The surface this nanobody covers is made of two helical stretches and a short loop on a MarR-family DNA-binding transcriptional regulator from Halobacteroidaceae. All structures and effects described here come from computer prediction and scoring, with no experiment to confirm them.

Target sequence: MNDGVQEVEMLLRTISSKINKETKDNLSKFNLNKSRFFVLIIVSKYENITMGELKKEMHLACSSITNLVDKLEDDNLLKRSRSKEDRRVINLHLTEKGEELLESIMTFRCQYINQAIKKLDVTETLQLKDTLKKINQLLGESSC

Starting nanobody: EVQLVESGGGLVQAGGSLRLSCVASGIIISDNLMAWYRQPPGNERDWVATIIRKPTNYADSVKGRFTVSRDNAKNTLYLQMNSLEPEDTATYYCWDSLNKIWGQGTLVTVSS

Backbone model:
């Protein structure tokens, strides 16, 4: 018989792939790809993130992160600013346009999966959320 | 029962303007990812504009001339088309990406 863990891995991968497929055309219509979208998420998550901190979160070479940030700034989705404390430090912020775009894409992704989730009863939905949260925490114990 | 119905098409002179409407029934399109497409005679359906809640973007060929908007109270998506050119002649379709529904189309003819 198949291993239940193998089926869980396949289902998580397949569900994630379905969500990403549904958003792919929408990302491209706004000149985003996966990497640029992920930058918006990270910058939104961490107030006043520096270029160095973004590089660490994305595991990218310095020149690669600079190109991503340049493109997003050219599209007015993200803005550089110099730190008041150290002019050599560059902080990153989403613009109002960037925040609205990120929120709108995330809303669409939530609407998509809710077409399935709304057919579950309340108990099933709560158990799913709690179990996924536990798995995520256990996998992420090596922190950030 | 669930449908999108476009209206506002017609014959217009080059340089003129038209406003298309897309009225949804049987579903609520508030905050949905909505788009306009057009199909020129004898050609495939081309993307024109997309709106995701508020953010909008446009195909290069229509930037600065066309504006997409919506009125959530009327459950309606709009396309304002200004400075129309003969190349804008097409059947225009409304698209709801979440529900995967096309409208029936409305014909726009731009004469020189």
């Amino acid at each position: 018989m198949n291993d239940g863990v193998q089926e869980v891995e396949m289902l998580l991968r397949t569900i994630s792939s379905k969500i990403n497929k549904e958003t792919k055309d929408n990302l491209s219509k706004f000149n985003l790809n996966k990497s640029r979208f992920f930058v918006l998420i990270i910058v939104s998550k961490y107030e006043n993130i520096t270029m160095g901190e973004l590089k660490k979160e994305m595991h990218l070479a310095c020149s690669s992160i600079t190109n991503l940030v340049d493109k997003l700034e050219d599209d007015n989705l993200l803005k550089r600013s110099r730190s008041k404390e150290d002019r050599r430090v560059i902080n990153l912020h989403l613009t109002e346009k960037g925040e609205e775009l990120l929120e709108s894409i995330m809303t669409f992704r939530c609407q998509y999966i809710n077409q399935a989730i709304k057919k579950l009863d309340v108990t099933e939905t709560l158990q799913l959320k709690d179990t996924l949260k536990k798995i995520n925490q256990l996998l992420g114990e090596s922190s950030c | 029962e669930v449908q999108l119905v476009e209206s506002g098409g017609g014959l217009v002179q080059a340089g003129g303007s038209l406003r298309l409407s897309c009225v949804a029934s049987g579903i609520i399109i508030s905050d949905n990812l909505m788009a306009w497409y057009r199909q020129p005679p004898g050609n495939e359906r081309d993307w024109v504009a997309t709106i995701i809640r508020k953010p909008t973007n446009y195909a290069d060929s229509v930037k600065g001339r066309f504006t997409v908007s919506r009125d959530n109270a009327k459950n309606t998506l709009y396309l304002q088309m200004n400075s129309l050119e003969p190349e804008d002649t097409a059947t225009y379709y409304c698209w709801d990406s979440l529900n995967k529904i096309w409208g029936q189309g409305t014909l726009v003819t731009v004469s020189s």

Residues are numbered sequentially along each chain, not by an antibody scheme. The target's loop supplies K29 and F30, and its helices supply N26 and residues from E100 to Q115. Every mutation is in the binder and is made on the running best, initially the starting nanobody.

## Mutant 1: L98H, N99K

In CDR3, L98 lies against target F108, Q111, Y112 and Q115, while N99 grazes Q115. With histidine and lysine in their places, predicted binding is far weaker. No reliable pose emerges. The aromatic patch may prefer leucine to polar histidine, though the lysine could share the blame.

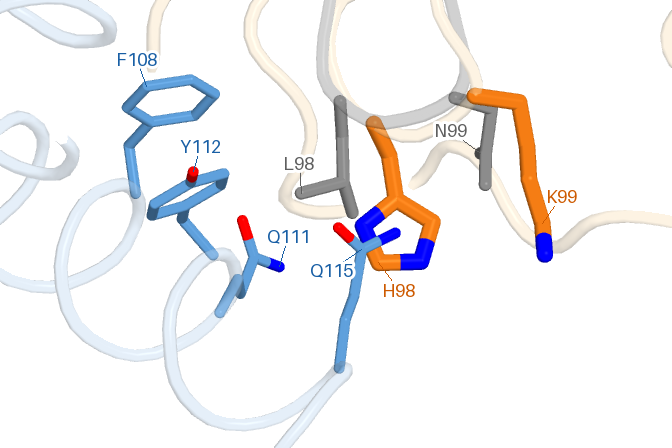
L98H and N99K, laid onto the earlier design's pose near target F108, Q111, Y112 and Q115, with old side chains gray, new ones orange and target residues blue. In every panel, a dashed line is a polar contact in that particular model; the text follows the consensus of the predictions, so the two can differ.

## Mutant 2: D31N, L98G

D31 in CDR1, which brushes target Q111, loses its charge, and L98 loses the side chain facing F108 and Y112. This mutant is expected to be a much weaker binder. Its placement is uncertain, but glycine plausibly removes nonpolar contact and loosens CDR3.

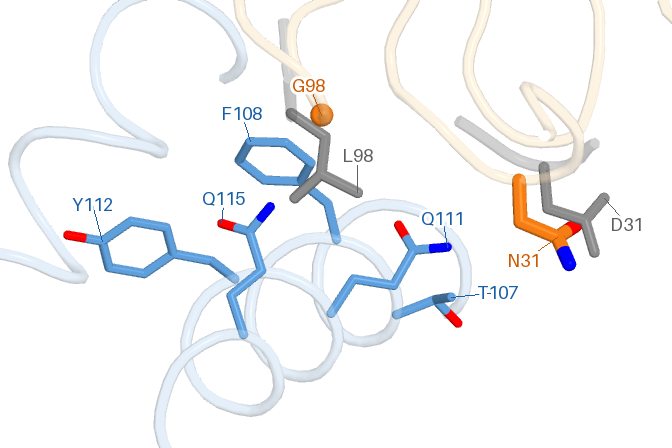
L98G and D31N, laid onto the earlier design's pose near target T107, F108, Q111, Y112 and Q115.

## Mutant 3: P55T

P55 in CDR2 rests against target F30, E100, L101 and S104. Threonine here is computed to be favorable, and the mutant becomes the running best.

T55 keeps the F30 contact and hydrogen-bonds to S104, which proline cannot do with its side chain. Binder I52 now reaches F108, and R53 adds a salt bridge to target E100. These gains seem to outweigh the losses, which include R53's hydrogen bond to T107 and L98's contact with F108.

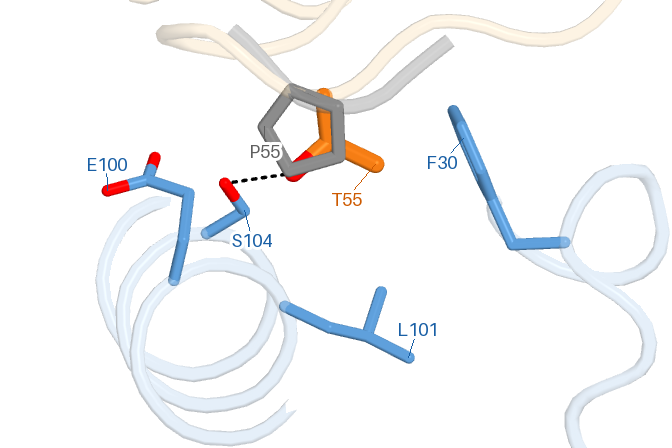
P55T with target F30, E100, L101 and S104.

## Mutant 4: I52L, R53G, T56V

All three sites lie in CDR2. I52 contacts target F30, S104 and F108. R53 forms salt bridges with E100 and E103 and lies along S104 and T107, while T56 skims F30. The combination is far inferior by the score.

L52 trades F108 for I105, V56 makes no consistent contact, and binder T55 loses its hydrogen bond. G53 leaves the glutamates without the arginine's charge, a likely part of the cost.

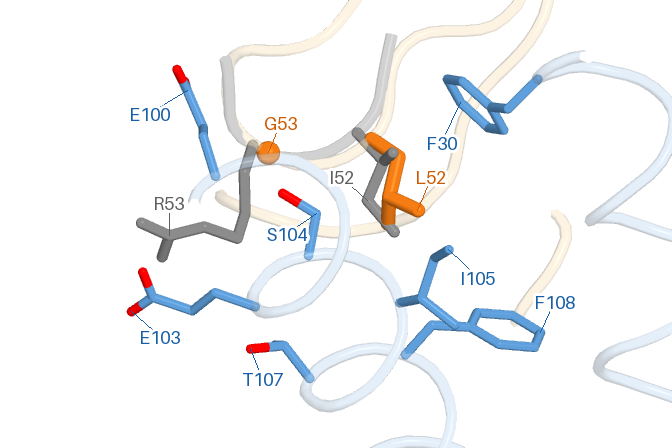
I52L and R53G with target F30, E100, E103, S104, I105, T107 and F108.

## Mutant 5: R53H, T56V, S97L

Histidine replaces the arginine that pairs with target E100 and E103. Valine and leucine replace T56 and CDR3's S97, which lightly touch F30 and N26 respectively. Predicted binding is much weaker, and the complex cannot be modelled with confidence. Histidine, short and mostly neutral, is probably a poor substitute for arginine.

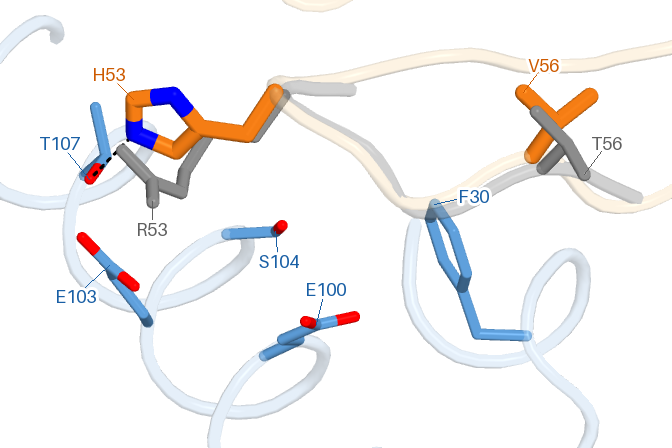
R53H and T56V with target F30, E100, E103, S104 and T107.

## Mutant 6: D31L, N32A, T50A

In CDR1, D31 grazes target T107 and Q111, and N32 hydrogen-bonds to Q111. T50 in CDR2 meets F30. The three mutations together are computed to be about neutral, so the running best stands.

A32 gives up the hydrogen bond, but the backbone of L31 makes one to Q111. A50 still meets F30, now joined by binder L33. Losses and gains may simply cancel.

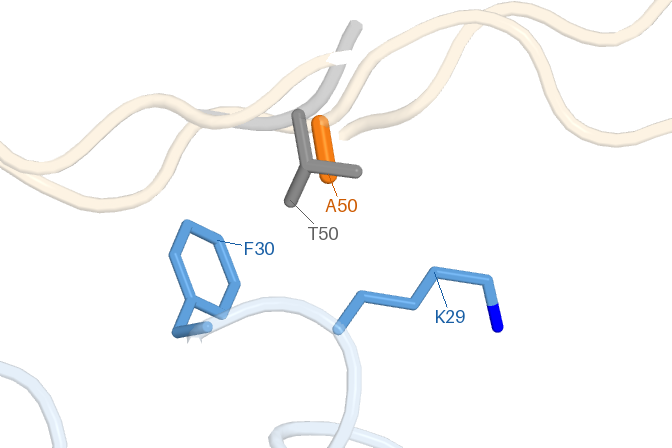
T50A with target K29 and F30.

## Mutant 7: N32S, R53T, T56V

This mutant shortens N32, the partner of target Q111, and R53, the partner of E100 and E103. It also removes the hydroxyl of T56 beside F30. The result is expected to be a far weaker binder.

S32 has no stable contact, and V56 remains peripheral. T53 hydrogen-bonds to S104, but binder T55 stops doing so and I52 leaves F108. The new bond apparently cannot repay these losses and the missing salt bridges.

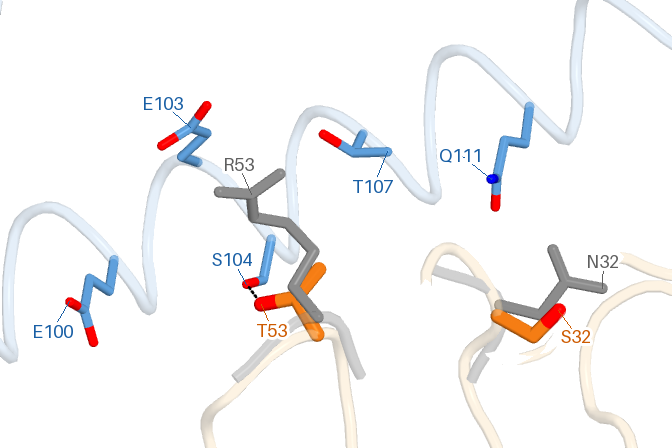
R53T and N32S with target E100, E103, S104, T107 and Q111.

## Mutant 8: N32Y, R53K, S97V

Tyrosine replaces N32 at target Q111, lysine replaces R53 at E100 and E103, and valine replaces S97 at the edge of N26. The mutant is inferior by the score.

Y32 leans on Q111, and V97 stays marginal. K53 bridges to E103 but not E100, and binder K100 loses a salt bridge to target E22. Lysine may preserve only part of what arginine's broader charged group provides.

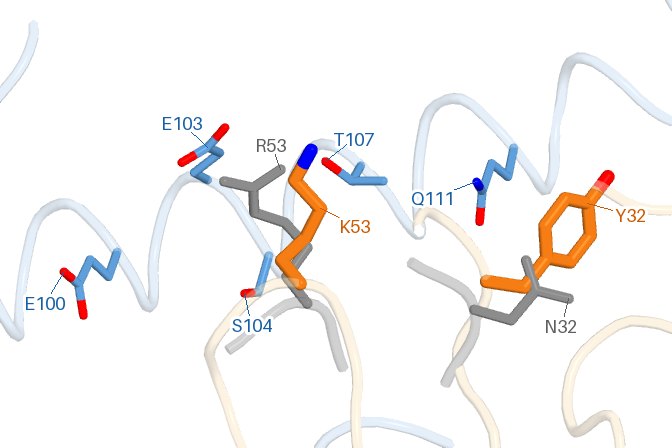
R53K and N32Y with target E100, E103, S104, T107 and Q111.

## Mutant 9: L33I, N99L

L33 in CDR1 sits against target N26 and F108, and N99 just reaches Q115. The pair of mutations is computed to be highly unfavorable.

Both new residues keep the same neighbors, yet binder I52 loses F108 and its backbone hydrogen bond to S104, and R53 fits less closely against E103. Isoleucine branches nearer the backbone than leucine and may nudge CDR2 aside, although its effect is not isolated.

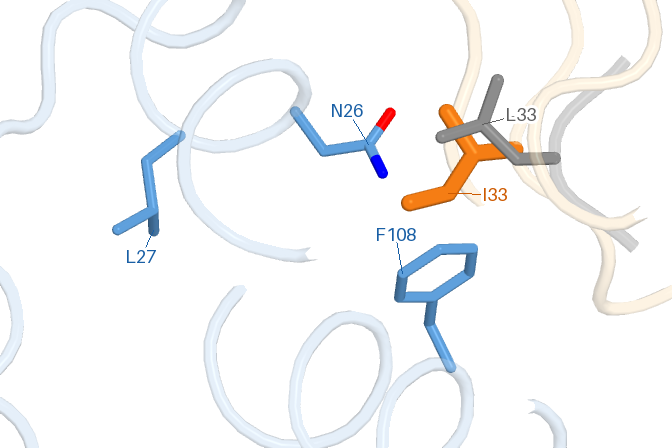
L33I with target N26, L27 and F108.

## Mutant 10: R53G, L98I

R53 pairs with target E100 and E103. L98 contacts Q111, Y112 and Q115, with a backbone hydrogen bond to the last. With glycine and isoleucine at these sites, predicted binding is far weaker. No dependable pose is found, perhaps because both ends of the interface are disturbed at once.

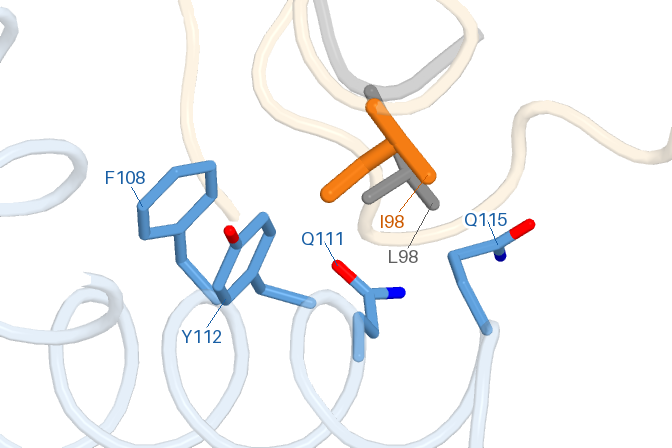
L98I with target F108, Q111, Y112 and Q115.

## Mutant 11: R53S

Only R53 changes, the residue stretching across target E100, E103, S104 and T107. The serine mutant is expected to be a much weaker binder.

S53 makes just a glancing contact with S104. This single mutation isolates the arginine's importance and suggests that the acidic patch needs a long, positive side chain.

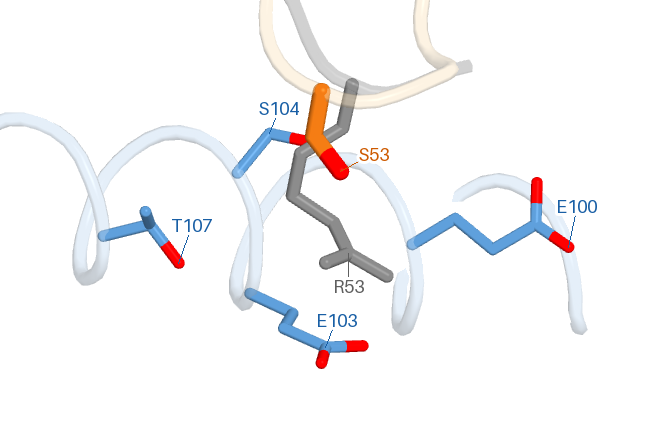
R53S with target E100, E103, S104 and T107.

## Mutant 12: N32G, I52L, T56P

N32 hydrogen-bonds to target Q111, and T56 brushes F30. I52 contacts F30, S104 and F108 and bonds to S104 through its backbone. By the score, this mutant is greatly inferior.

G32 and P56 make only faint contact. L52 adds L27 and I105 to its neighbors but loses the backbone bond. Extra nonpolar contact may not replace that bond, and glycine and proline could also distort their loops.

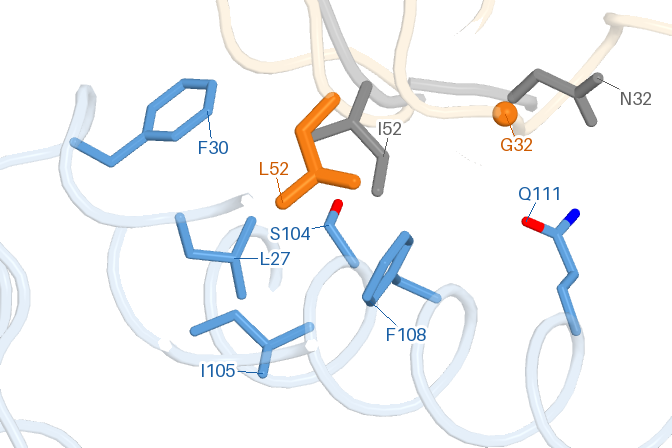
I52L and N32G with target L27, F30, S104, I105, F108 and Q111.

## Mutant 13: R53F, L98I

An aromatic ring replaces R53 beside target E100 and E103, and isoleucine replaces L98 beside Q111, Y112 and Q115. The change is computed to be very unfavorable.

F53 lies against E103 and S104 but cannot form a salt bridge, although binder K54 picks one up with E103. I98 gains F108 while losing Y112 and the backbone bond to Q115. Either substitution could account for the decline.

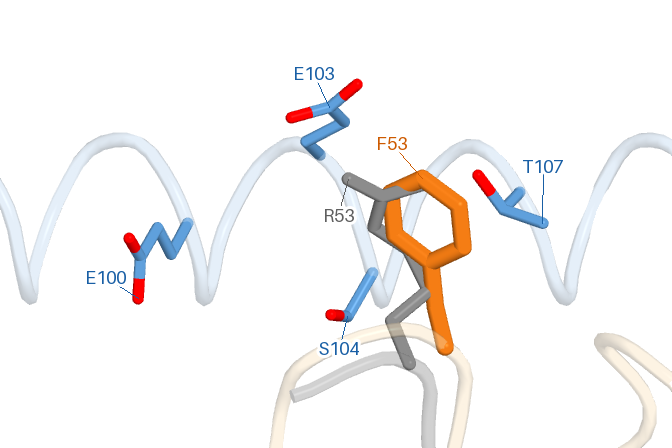
R53F with target E100, E103, S104 and T107.

## Mutant 14: T50M, S97A

T50 contacts target F30, and S97 grazes N26. With methionine and alanine, predicted binding is stronger, and both mutations enter the running best.

M50 reaches K29 as well as F30, binder L33 also meets F30, and A97 stays peripheral. A long, flexible, nonpolar side chain plausibly covers the target's loop better, though the two mutations are not tested separately.

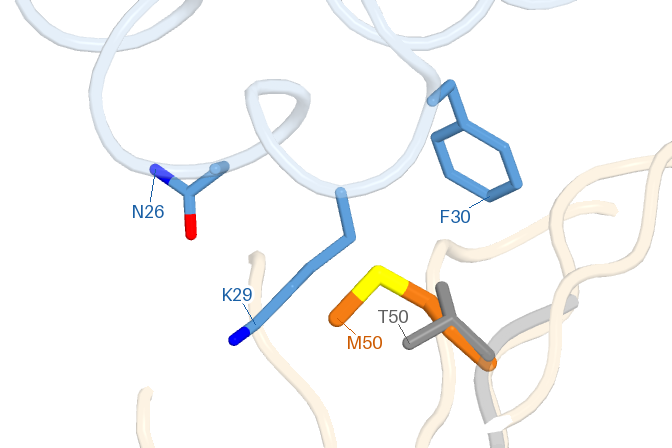
T50M with target N26, K29 and F30.

## Mutant 15: N32Y, T56I, N99R

N32 hydrogen-bonds to target Q111, while T56 and N99 skim F30 and Q115 respectively. The mutant is superior by the score and takes over as the running best.

Y32 rests on Q111, and I56 and R99 remain at the margins. Binder L98 regains F108, while R53 keeps its salt bridge to E100 but loses the one to E103. Better packing may explain the gain, but N32Y also appears in the inferior mutant 8 and cannot be credited alone.

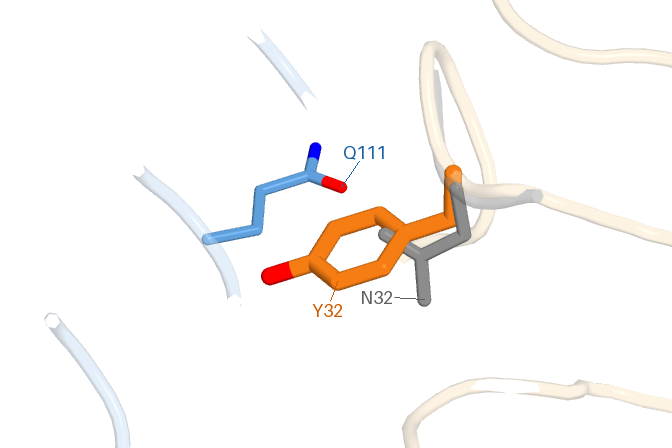
N32Y with target Q111.

## Mutant 16: I52L, R53K, T55N

I52 contacts target F30, S104 and F108. R53 bridges to E100, and T55 touches F30 and hydrogen-bonds to S104. These chemically conservative swaps are expected to give a far weaker binder.

N55 keeps the hydrogen bond and adds L101, but L52 retains only S104 and K53 only T107. Binder K54 lets go of E100, and L98 of F108. CDR2 appears to depend on exact side-chain shape.

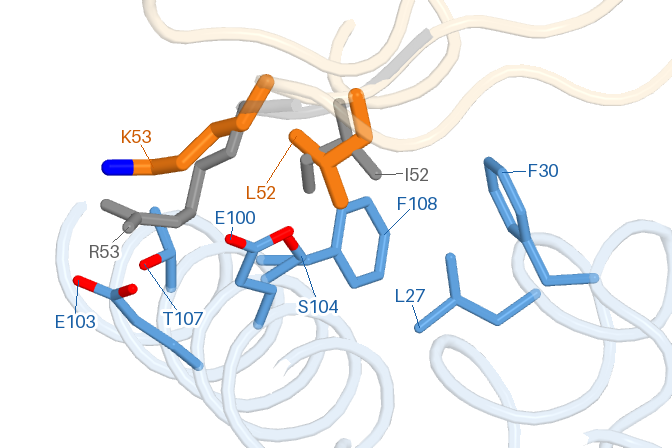
R53K and I52L with target L27, F30, E100, E103, S104, T107 and F108.

## Mutant 17: L33I, M50I, R53S

L33 now contacts target N26, L27, F30 and F108, M50 covers K29 and F30, and R53 pairs with E100. Replacing all three is computed to be strongly unfavorable, and no trustworthy pose results. R53S was very costly alone, so it may be enough to explain this.

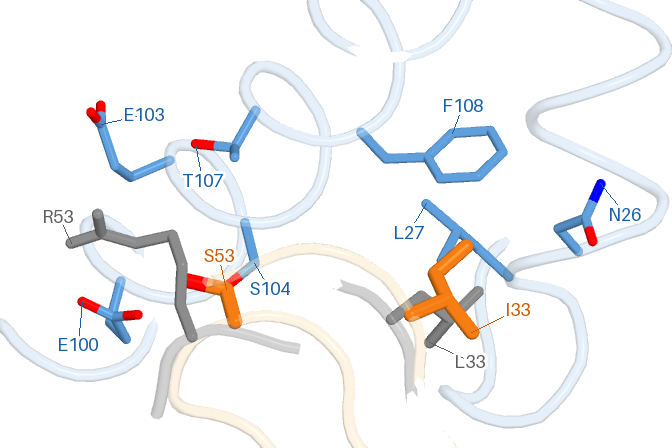
L33I and R53S, laid onto the earlier design's pose near target N26, L27, E100, E103, S104, T107 and F108.

## Mutant 18: R53Y

Tyrosine replaces R53, which bridges to target E100 and lies along E103, S104 and T107. Predicted binding is much weaker.

Y53 covers those last three residues, and binder K54 gains bonds to E103 and S104. However, the E100 salt bridge is gone, L33 loses L27 and F30, and I52 loses F108. Bulk without charge seems insufficient and may shift the neighboring residues.

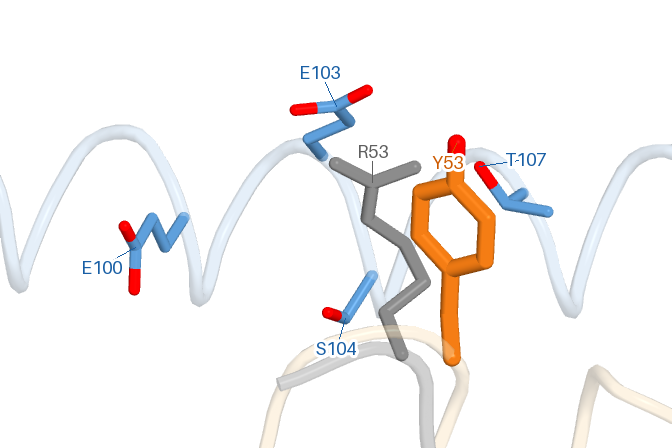
R53Y with target E100, E103, S104 and T107.

## The resulting design

The best design overall is mutant 15, carrying N32Y, T50M, P55T, T56I, S97A and N99R. Its interface is modelled with confidence, and it is expected to be a far stronger binder than the starting nanobody.

Final sequence: EVQLVESGGGLVQAGGSLRLSCVASGIIISDYLMAWYRQPPGNERDWVAMIIRKTINYADSVKGRFTVSRDNAKNTLYLQMNSLEPEDTATYYCWDALRKIWGQGTLVTVSS

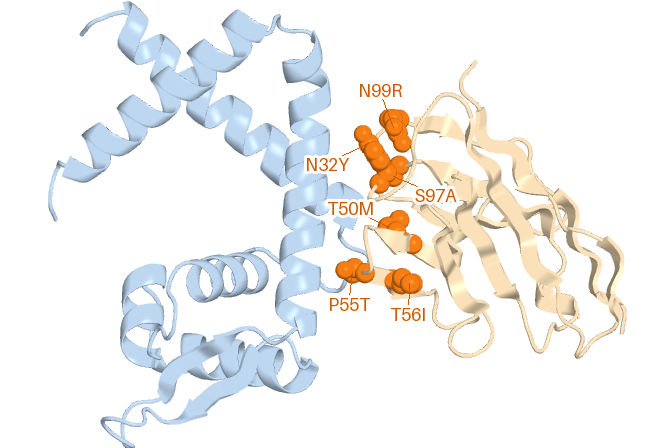
The whole final complex, with the target pale blue, the binder pale orange and side chains that differ from the start as orange spheres.

## What the target wants

The predictions favor arginine at binder position 53, lying along the target's helix with its charge near E100 and E103. Every mutant that replaces it scores worse, even with lysine. They also favor threonine at 55, which touches target F30 and hydrogen-bonds to S104.

Around target F30 and F108, the preferred side chains are nonpolar: binder L33, M50 and I52, with L98 extending the cover to Y112. Binder W47 and N57 hold target K29, and K54 meets E100, though these three are never varied. Binder positions 31, 32, 56, 97 and 99 look more tolerant, with tyrosine at 32 fitting against target Q111.

The predictions argue against small or aromatic residues at 53 and against losing the backbone hydrogen bond from I52 to target S104. They also discourage histidine or glycine at 98 and swaps between leucine and isoleucine at 33, 52 or 98, although those changes are only seen alongside other mutations.